# Single-residue swaps in a minibinder for a GIY-YIG nuclease family protein

The target is a GIY-YIG nuclease family protein from *Paenibacillus*, and the sequence used may be one domain of it.

Target sequence: MFNSIDSLEGIITEVEEELLSAKRYKLYSDNWTKELPSLGGVYIIRNEEQVVYVGETANIKDRMHKDMRNTQNHTIRRNIGKYHFSEQTEYYPASSKKKFASSIEELVDQHCKNNLTVSAVVVYVGRLEVEEFLIIKYEPIYNSKSNGRSLK

Starting binder sequence: PSKEVERKLSSIEKKAKEEVKRVPSLDKDELERRIDSIYNSTMEVIEESGVVNEKVFEIFSKLLFFKVQYVKMGQ

Structures and outcomes alike were computed: each effect was called from a structure prediction model's own judgment of the interface, and nothing was measured in a laboratory.

## Round 1: F57R

The first swap was F to R at position 57, on the binder's third helix. In the starting design, F57 packed against V125, a residue in a loop of the target. The swap exchanged an aromatic side chain for a long, positively charged one.

If F57R were tested, it would be expected to come out ahead of the starting design, so it became the incumbent. R57 still packed against the target's V125, so the contacts did not account for the gain. One possible reason is that a polar side chain suits this spot better than a wholly hydrophobic one.

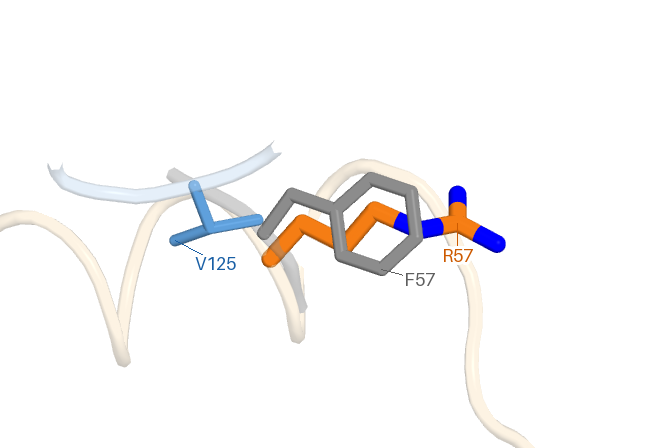
Close-up of F57R beside the target's V125, with the old side chain in gray, the new one in orange and the target in blue. Only one of the repeated predictions is pictured each time, with dashes for its possible hydrogen bonds; the discussion ignores those that don't recur across predictions.

## Round 2: S61T

The next swap was S to T at position 61, one helical turn beyond R57. S61 sat near the target's V125 and E129, making only slight contact with either. T keeps the hydroxyl group of S and adds a methyl group.

Relative to the incumbent, S61T was predicted to bind better, and it was carried forward together with R57. T61 kept the light contacts with V125 and E129 and added another with G126, all on the target. The extra methyl group may have filled a little more space at this edge, though the change in contact was small.

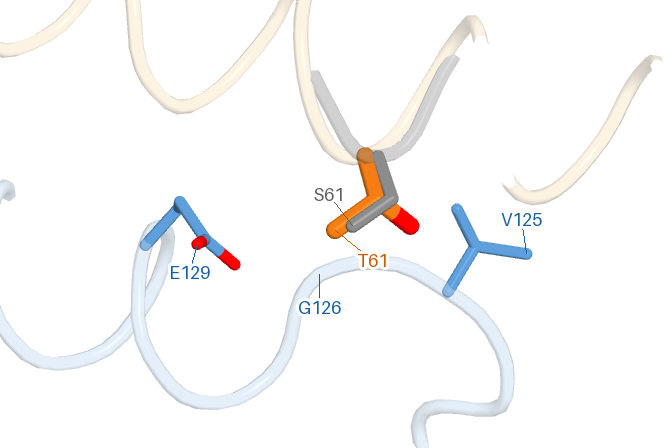
Close-up of S61T with the target's V125, G126 and E129.

## Round 3: K67F

Position 67, further along the same helix, went from K to F. K67 packed on the target's I5, L8 and E9, and its positive charge formed a salt bridge with E9. The swap gave up that charge pairing for an uncharged aromatic ring.

The predicted grip of the K67F variant on the target tightened by a large margin, and F67 joined R57 and T61 in the incumbent. F67 still packed on I5, L8 and E9, and also reached I12 and F133 on the target. Elsewhere, the binder's Y39 lost its packing on L8, and K72 lost its packing on E132. The likely reason for the gain is that an aromatic ring suits these mostly hydrophobic neighbors better than a charged chain does, even at the cost of a salt bridge.

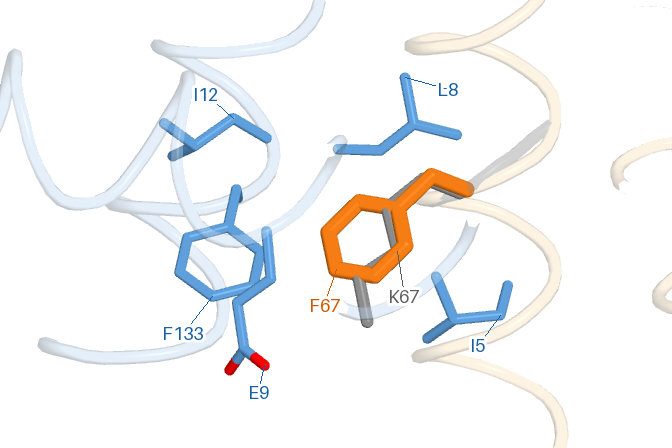
Close-up of K67F with the target's I5, L8, E9, I12 and F133.

## Round 4: Q75I

Q to I at position 75 altered the binder's last residue, which lies in a loop after the third helix. Q75 made a glancing contact with I136 on the target. The swap put a hydrophobic side chain next to a hydrophobic target residue.

For the binder in complex with the target, Q75I was predicted to be an affinity-neutral change, and Q75 stayed. I75 touched I136 as lightly as Q75 had. With so little contact either way, the character of this side chain probably had little to act on.

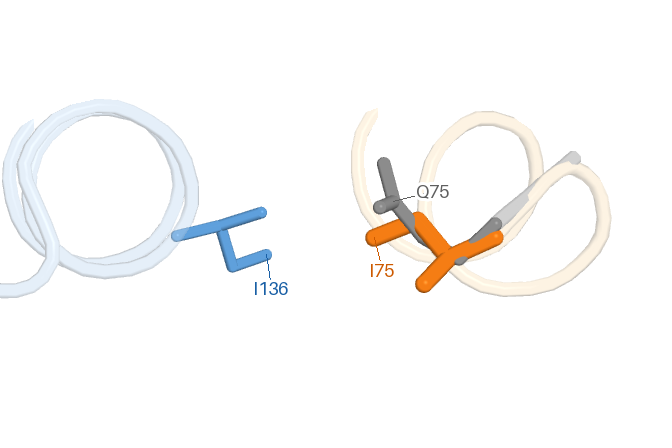
Close-up of Q75I near the target's I136.

## Round 5: Y70N

Y to N at position 70 replaced a large aromatic side chain on the third helix with a small polar one. In the incumbent, Y70 packed on the target's I5.

The interaction between the target and the Y70N variant was predicted to be essentially unaffected, so Y70 was retained. N70 made no lasting contact with the target. The packing on I5 was therefore lost without a visible penalty, which suggests that this contact contributed little. Other binder residues, F67 among them, also packed on I5.

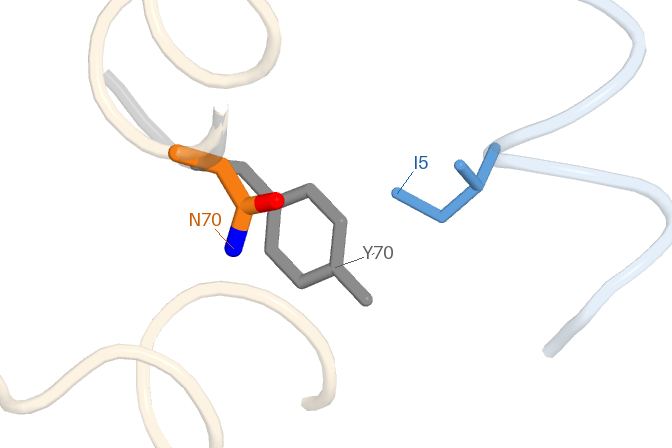
Close-up of Y70N near the target's I5.

## Round 6: Y70F

Position 70 was changed again, this time from Y to F. The starting point was the same packing of Y70 on the target's I5. This swap removed the hydroxyl group and left the aromatic ring in place.

With Y70F, the hold of the binder on the target was predicted to be about unchanged, and the incumbent kept its Y. F70 packed on I5 just as Y70 had. The hydroxyl group was probably not doing important work here, since the model showed no hydrogen bond from Y70 to the target.

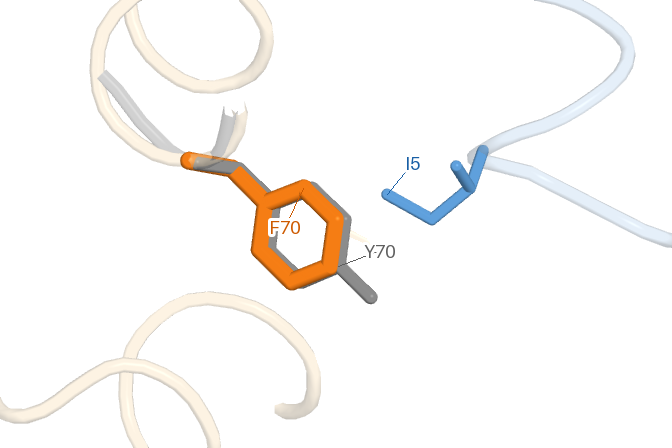
Close-up of Y70F near the target's I5.

## Round 7: F65W

At position 65, also on the third helix, F became W. F65 packed on E129, an acidic residue on a target helix. The swap kept an aromatic side chain but made it larger.

If F65W were tested, it would be expected to come out about level with the incumbent, so F65 remained. W65 packed on E129 as before, and the binder's K72 regained packing on the target's E132. Neither the bigger ring nor that added contact shifted the prediction, perhaps because F already supplied the aromatic surface this position could use.

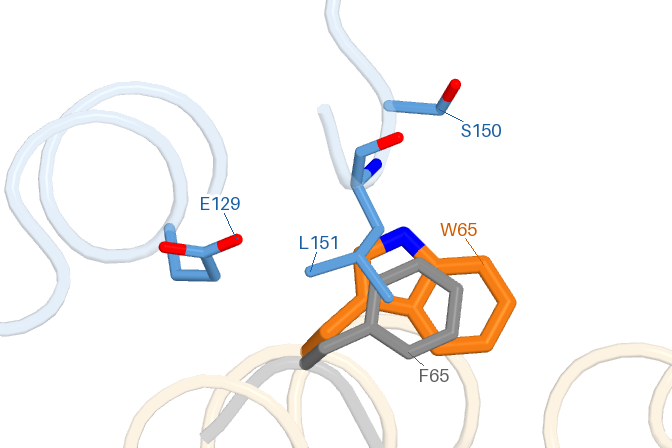
Close-up of F65W with the target's E129, S150 and L151.

## Round 8: L63S

L to S at position 63 replaced a hydrophobic side chain with a smaller, polar one. L63 packed on the target's L8, a residue also touched by the binder's F60, L64 and F67.

Relative to the incumbent, L63S was predicted to bind far worse, and L63 was kept. S63 had no steady contact with the target, and the predicted pose shifted. The binder also lost the hydrogen bond from Y39 to S7, the packing of F60 on L8 and that of L64 on I11. A small polar side chain probably could not replace the hydrophobic contact that L made with L8.

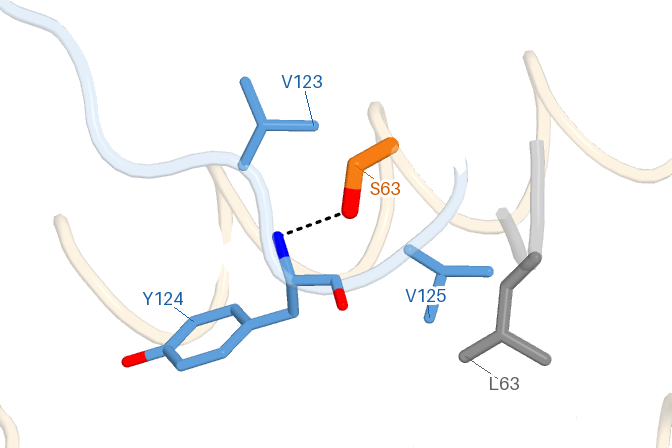
Close-up of L63S with the target's V123, Y124 and V125, the old binder laid onto the new pose.

## Round 9: R57L

Position 57 returned to a hydrophobic side chain, with R giving way to L. R57, carried forward from the first round, packed on V125 in the target loop. The swap removed a positive charge and set one aliphatic side chain beside another.

The predicted grip of the R57L variant on the target loosened greatly, and R57 stayed. The model settled on no reliable placement for this variant, so there were no new contacts to interpret. The loss of a polar side chain is a possible cause, in line with the earlier advantage of R over F, but the contacts cannot confirm it.

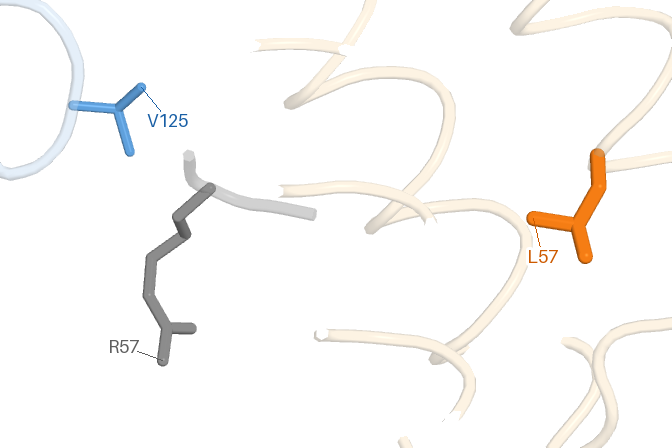
Close-up of R57L near the target's V125, the variant laid onto the earlier design's pose.

## Round 10: Y39W

Y to W at position 39 moved attention to the binder's second helix. Y39 packed on S4 and S7 of the target and made a hydrogen bond to S7. W offered a larger aromatic surface.

For the binder in complex with the target, Y39W was predicted to be an approximately affinity-neutral change, and Y39 was retained. W39 packed on S4, S7 and L8, but the hydrogen bond to S7 was gone. The binder's F60 also lost its packing on L8 and I11. The new contact with L8 may have been offset by these losses.

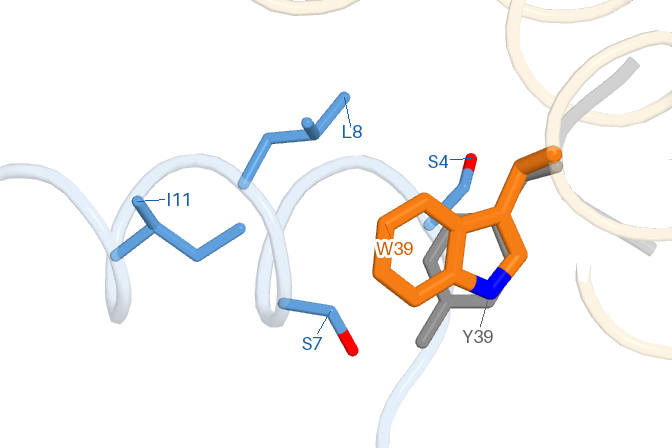
Close-up of Y39W with the target's S4, S7, L8 and I11.

## Round 11: Y70H

Y to H at position 70 was a third alternative at this site. Y70 again began in contact with the target's I5. H is smaller and more polar than Y but still has an aromatic ring.

The interaction between the target and the Y70H variant was predicted to be largely unaffected, and the incumbent stood. H70 still packed on I5. Together with the N and F variants, this result suggests that the prediction depended little on the side chain at position 70.

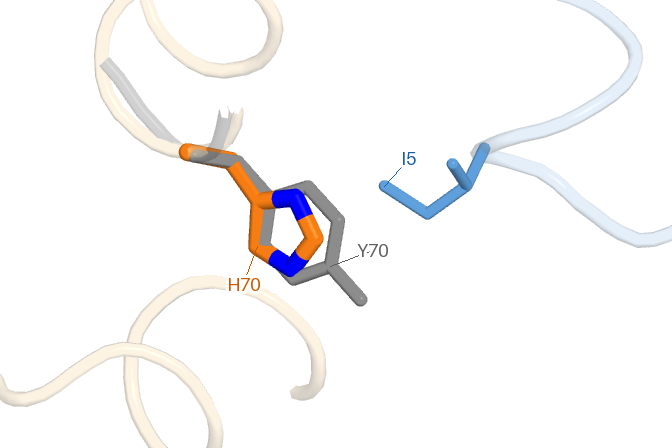
Close-up of Y70H near the target's I5.

## Round 12: V68H

V to H at position 68 exchanged a compact hydrophobic side chain on the third helix for a larger, polar one. V68 packed on E129 and E132, two acidic residues on the target. H could offer them a hydrogen-bonding partner.

With V68H, the hold of the binder on the target was predicted to loosen severely, so V68 remained. H68 did form a hydrogen bond to E132 and packed on E132 and I136, but the contact with E129 disappeared. The salt bridge between the binder's K72 and the target's E132 was lost as well. The new hydrogen bond probably did not make up for that lost charge pairing and the poorer fit of a bulkier side chain.

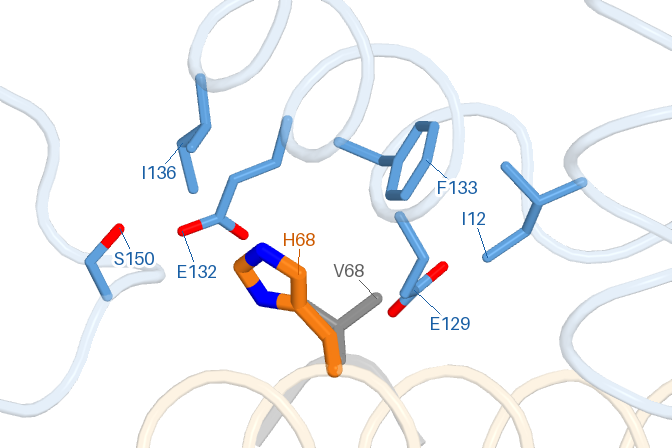
Close-up of V68H with the target's I12, E129, E132, F133, I136 and S150.

## Round 13: E32M

At position 32, on the second helix, E became M. E32 packed on the target's I5. The swap replaced a negatively charged side chain with a flexible, uncharged and more hydrophobic one.

If E32M were tested, it would be expected to finish roughly level with the incumbent, and E32 was kept. M32 packed on the target's F2 instead of I5. One hydrophobic neighbor was exchanged for another, which may be why there was no clear net effect.

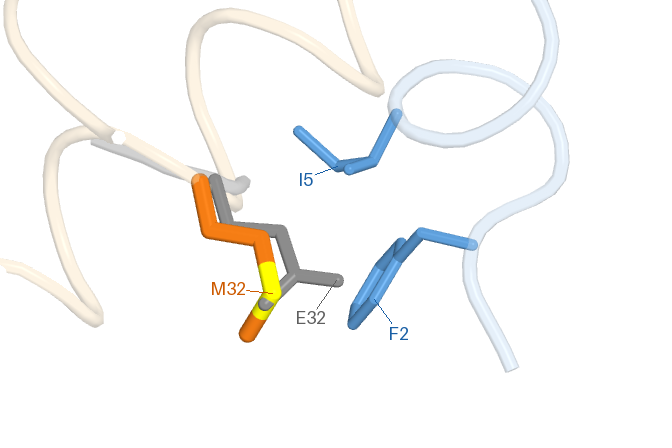
Close-up of E32M with the target's F2 and I5.

## Round 14: E32K

Position 32 was then changed from E to K, reversing the charge. The original side chain was again E32, in contact with the target's I5.

Relative to the incumbent, E32K was predicted to bind about the same, and E32 was retained. K32 packed on I5 as E32 had. Because I5 is uncharged, the sign of the charge beside it probably mattered little.

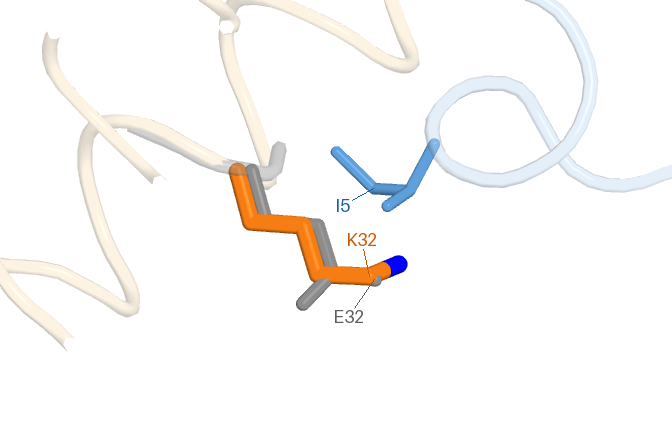
Close-up of E32K near the target's I5.

## Round 15: D36N

D to N at position 36, one helical turn after position 32, removed a negative charge while nearly preserving the side chain's size. D36 made a hydrogen bond to S4 on the target.

The predicted grip of the D36N variant neither tightened nor loosened appreciably, and D36 stayed. N36 also made a hydrogen bond to S4. Since S4 is polar but uncharged, the hydrogen bond may not have needed a full charge on the binder's side.

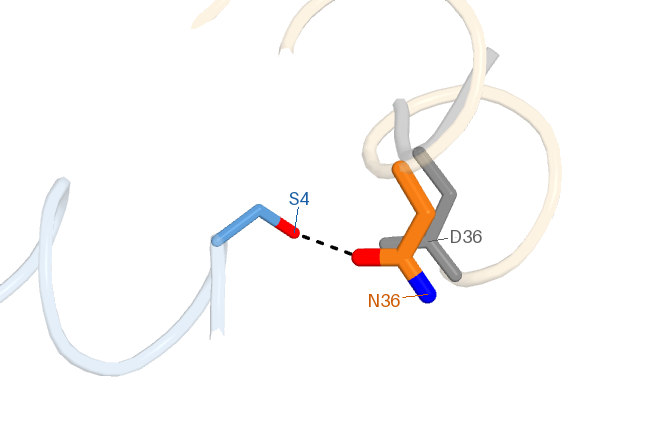
Close-up of D36N near the target's S4.

## Round 16: L64A

L to A at position 64 cut back a hydrophobic side chain near the middle of the third helix. L64 packed on five target residues: L8, I11, I12, V125 and E129.

For the binder in complex with the target, L64A was predicted to be an affinity-reducing change, and L64 was kept. A64 packed only on E129, losing all four hydrophobic neighbors. The likely reason is size: A is hydrophobic too, but too short to cover the same surface.

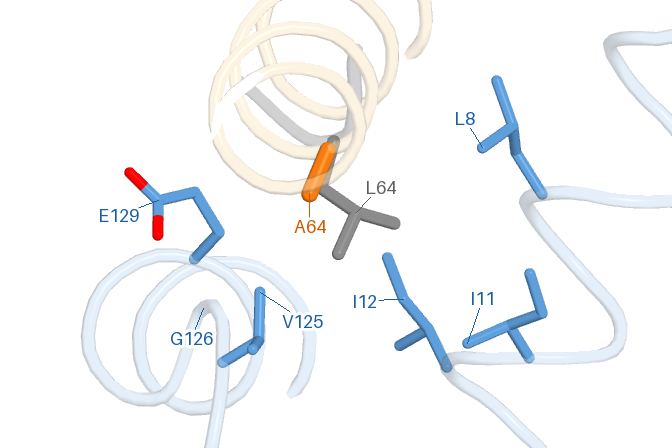
Close-up of L64A with the target's L8, I11, I12, V125, G126 and E129.

## Round 17: R57N

Position 57 was changed from R to N, giving a shorter side chain that is polar but uncharged. R57 packed on the target's V125.

The interaction between the target and the R57N variant was predicted to be about the same as the incumbent's, so R57 was retained. N57 also packed on V125. The positive charge was therefore probably not essential, whereas polarity remained a reasonable explanation for the results at this position.

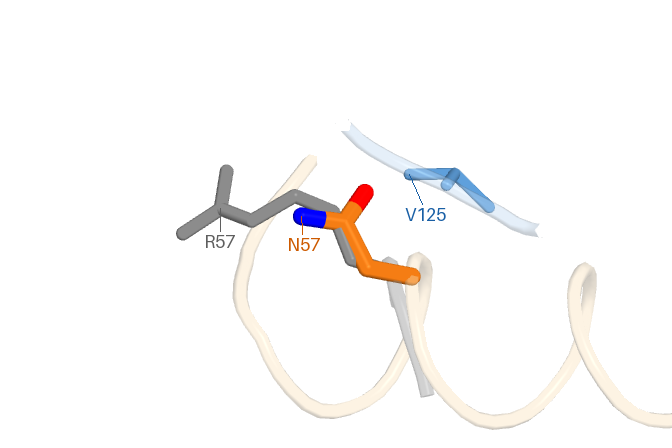
Close-up of R57N near the target's V125.

## The final design

The best design combined F57R, S61T and K67F, and was predicted to bind far better than the starting design. Its computed interface was confident.

Final binder sequence: PSKEVERKLSSIEKKAKEEVKRVPSLDKDELERRIDSIYNSTMEVIEESGVVNEKVREIFTKLLFFFVQYVKMGQ

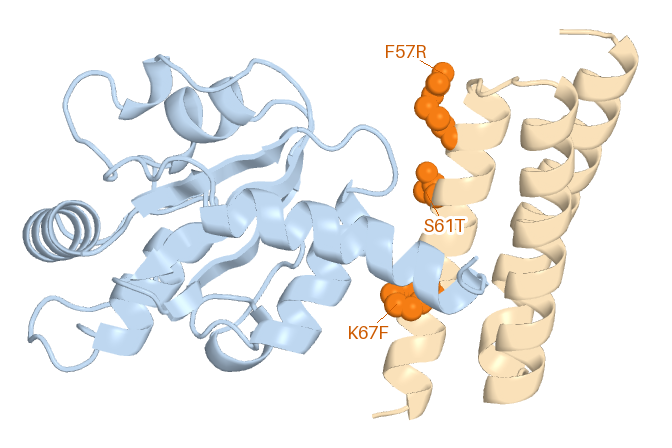
The whole final complex, with the target in pale blue, the binder in pale orange and the side chains that differ from the start as orange spheres.

## What this target wants from a binder

The predictions favored a third helix that lays a hydrophobic face against the target's helices. Position 67 gave the largest gain, with F preferred to K among I5, L8, I12 and F133. Positions 63 and 64 favored L. S at 63 and A at 64 both fell behind, so polar or shortened side chains are best avoided there. Position 68 favored the compact V over H, even though H gained a hydrogen bond.

Beside the target's V125, position 57 favored a polar side chain: R and N came out about level, F trailed R, and L fared far worse. The cause remains uncertain, because the contacts with V125 hardly distinguished the variants that could be placed. At position 61, T was preferred to S, with only a small change in contact to explain it.

Other positions were more forgiving of the swaps tried. Position 70 accepted N, F or H, position 32 accepted M or K, and 36, 39, 65 and 75 each accepted the one alternative tested. The final model also placed I35 on I5, F60 on L8 and I11, V71 on F133, and K72 in a salt bridge with E132. Those four binder residues were never swapped, so their importance is inferred from contacts alone.

For a new binder, the predictions favor filling the hydrophobic surface between the target's helices first, then keeping polar character beside V125. As the H variant at position 68 suggests, a new hydrogen bond may be a poor trade if it disrupts good packing or an existing salt bridge.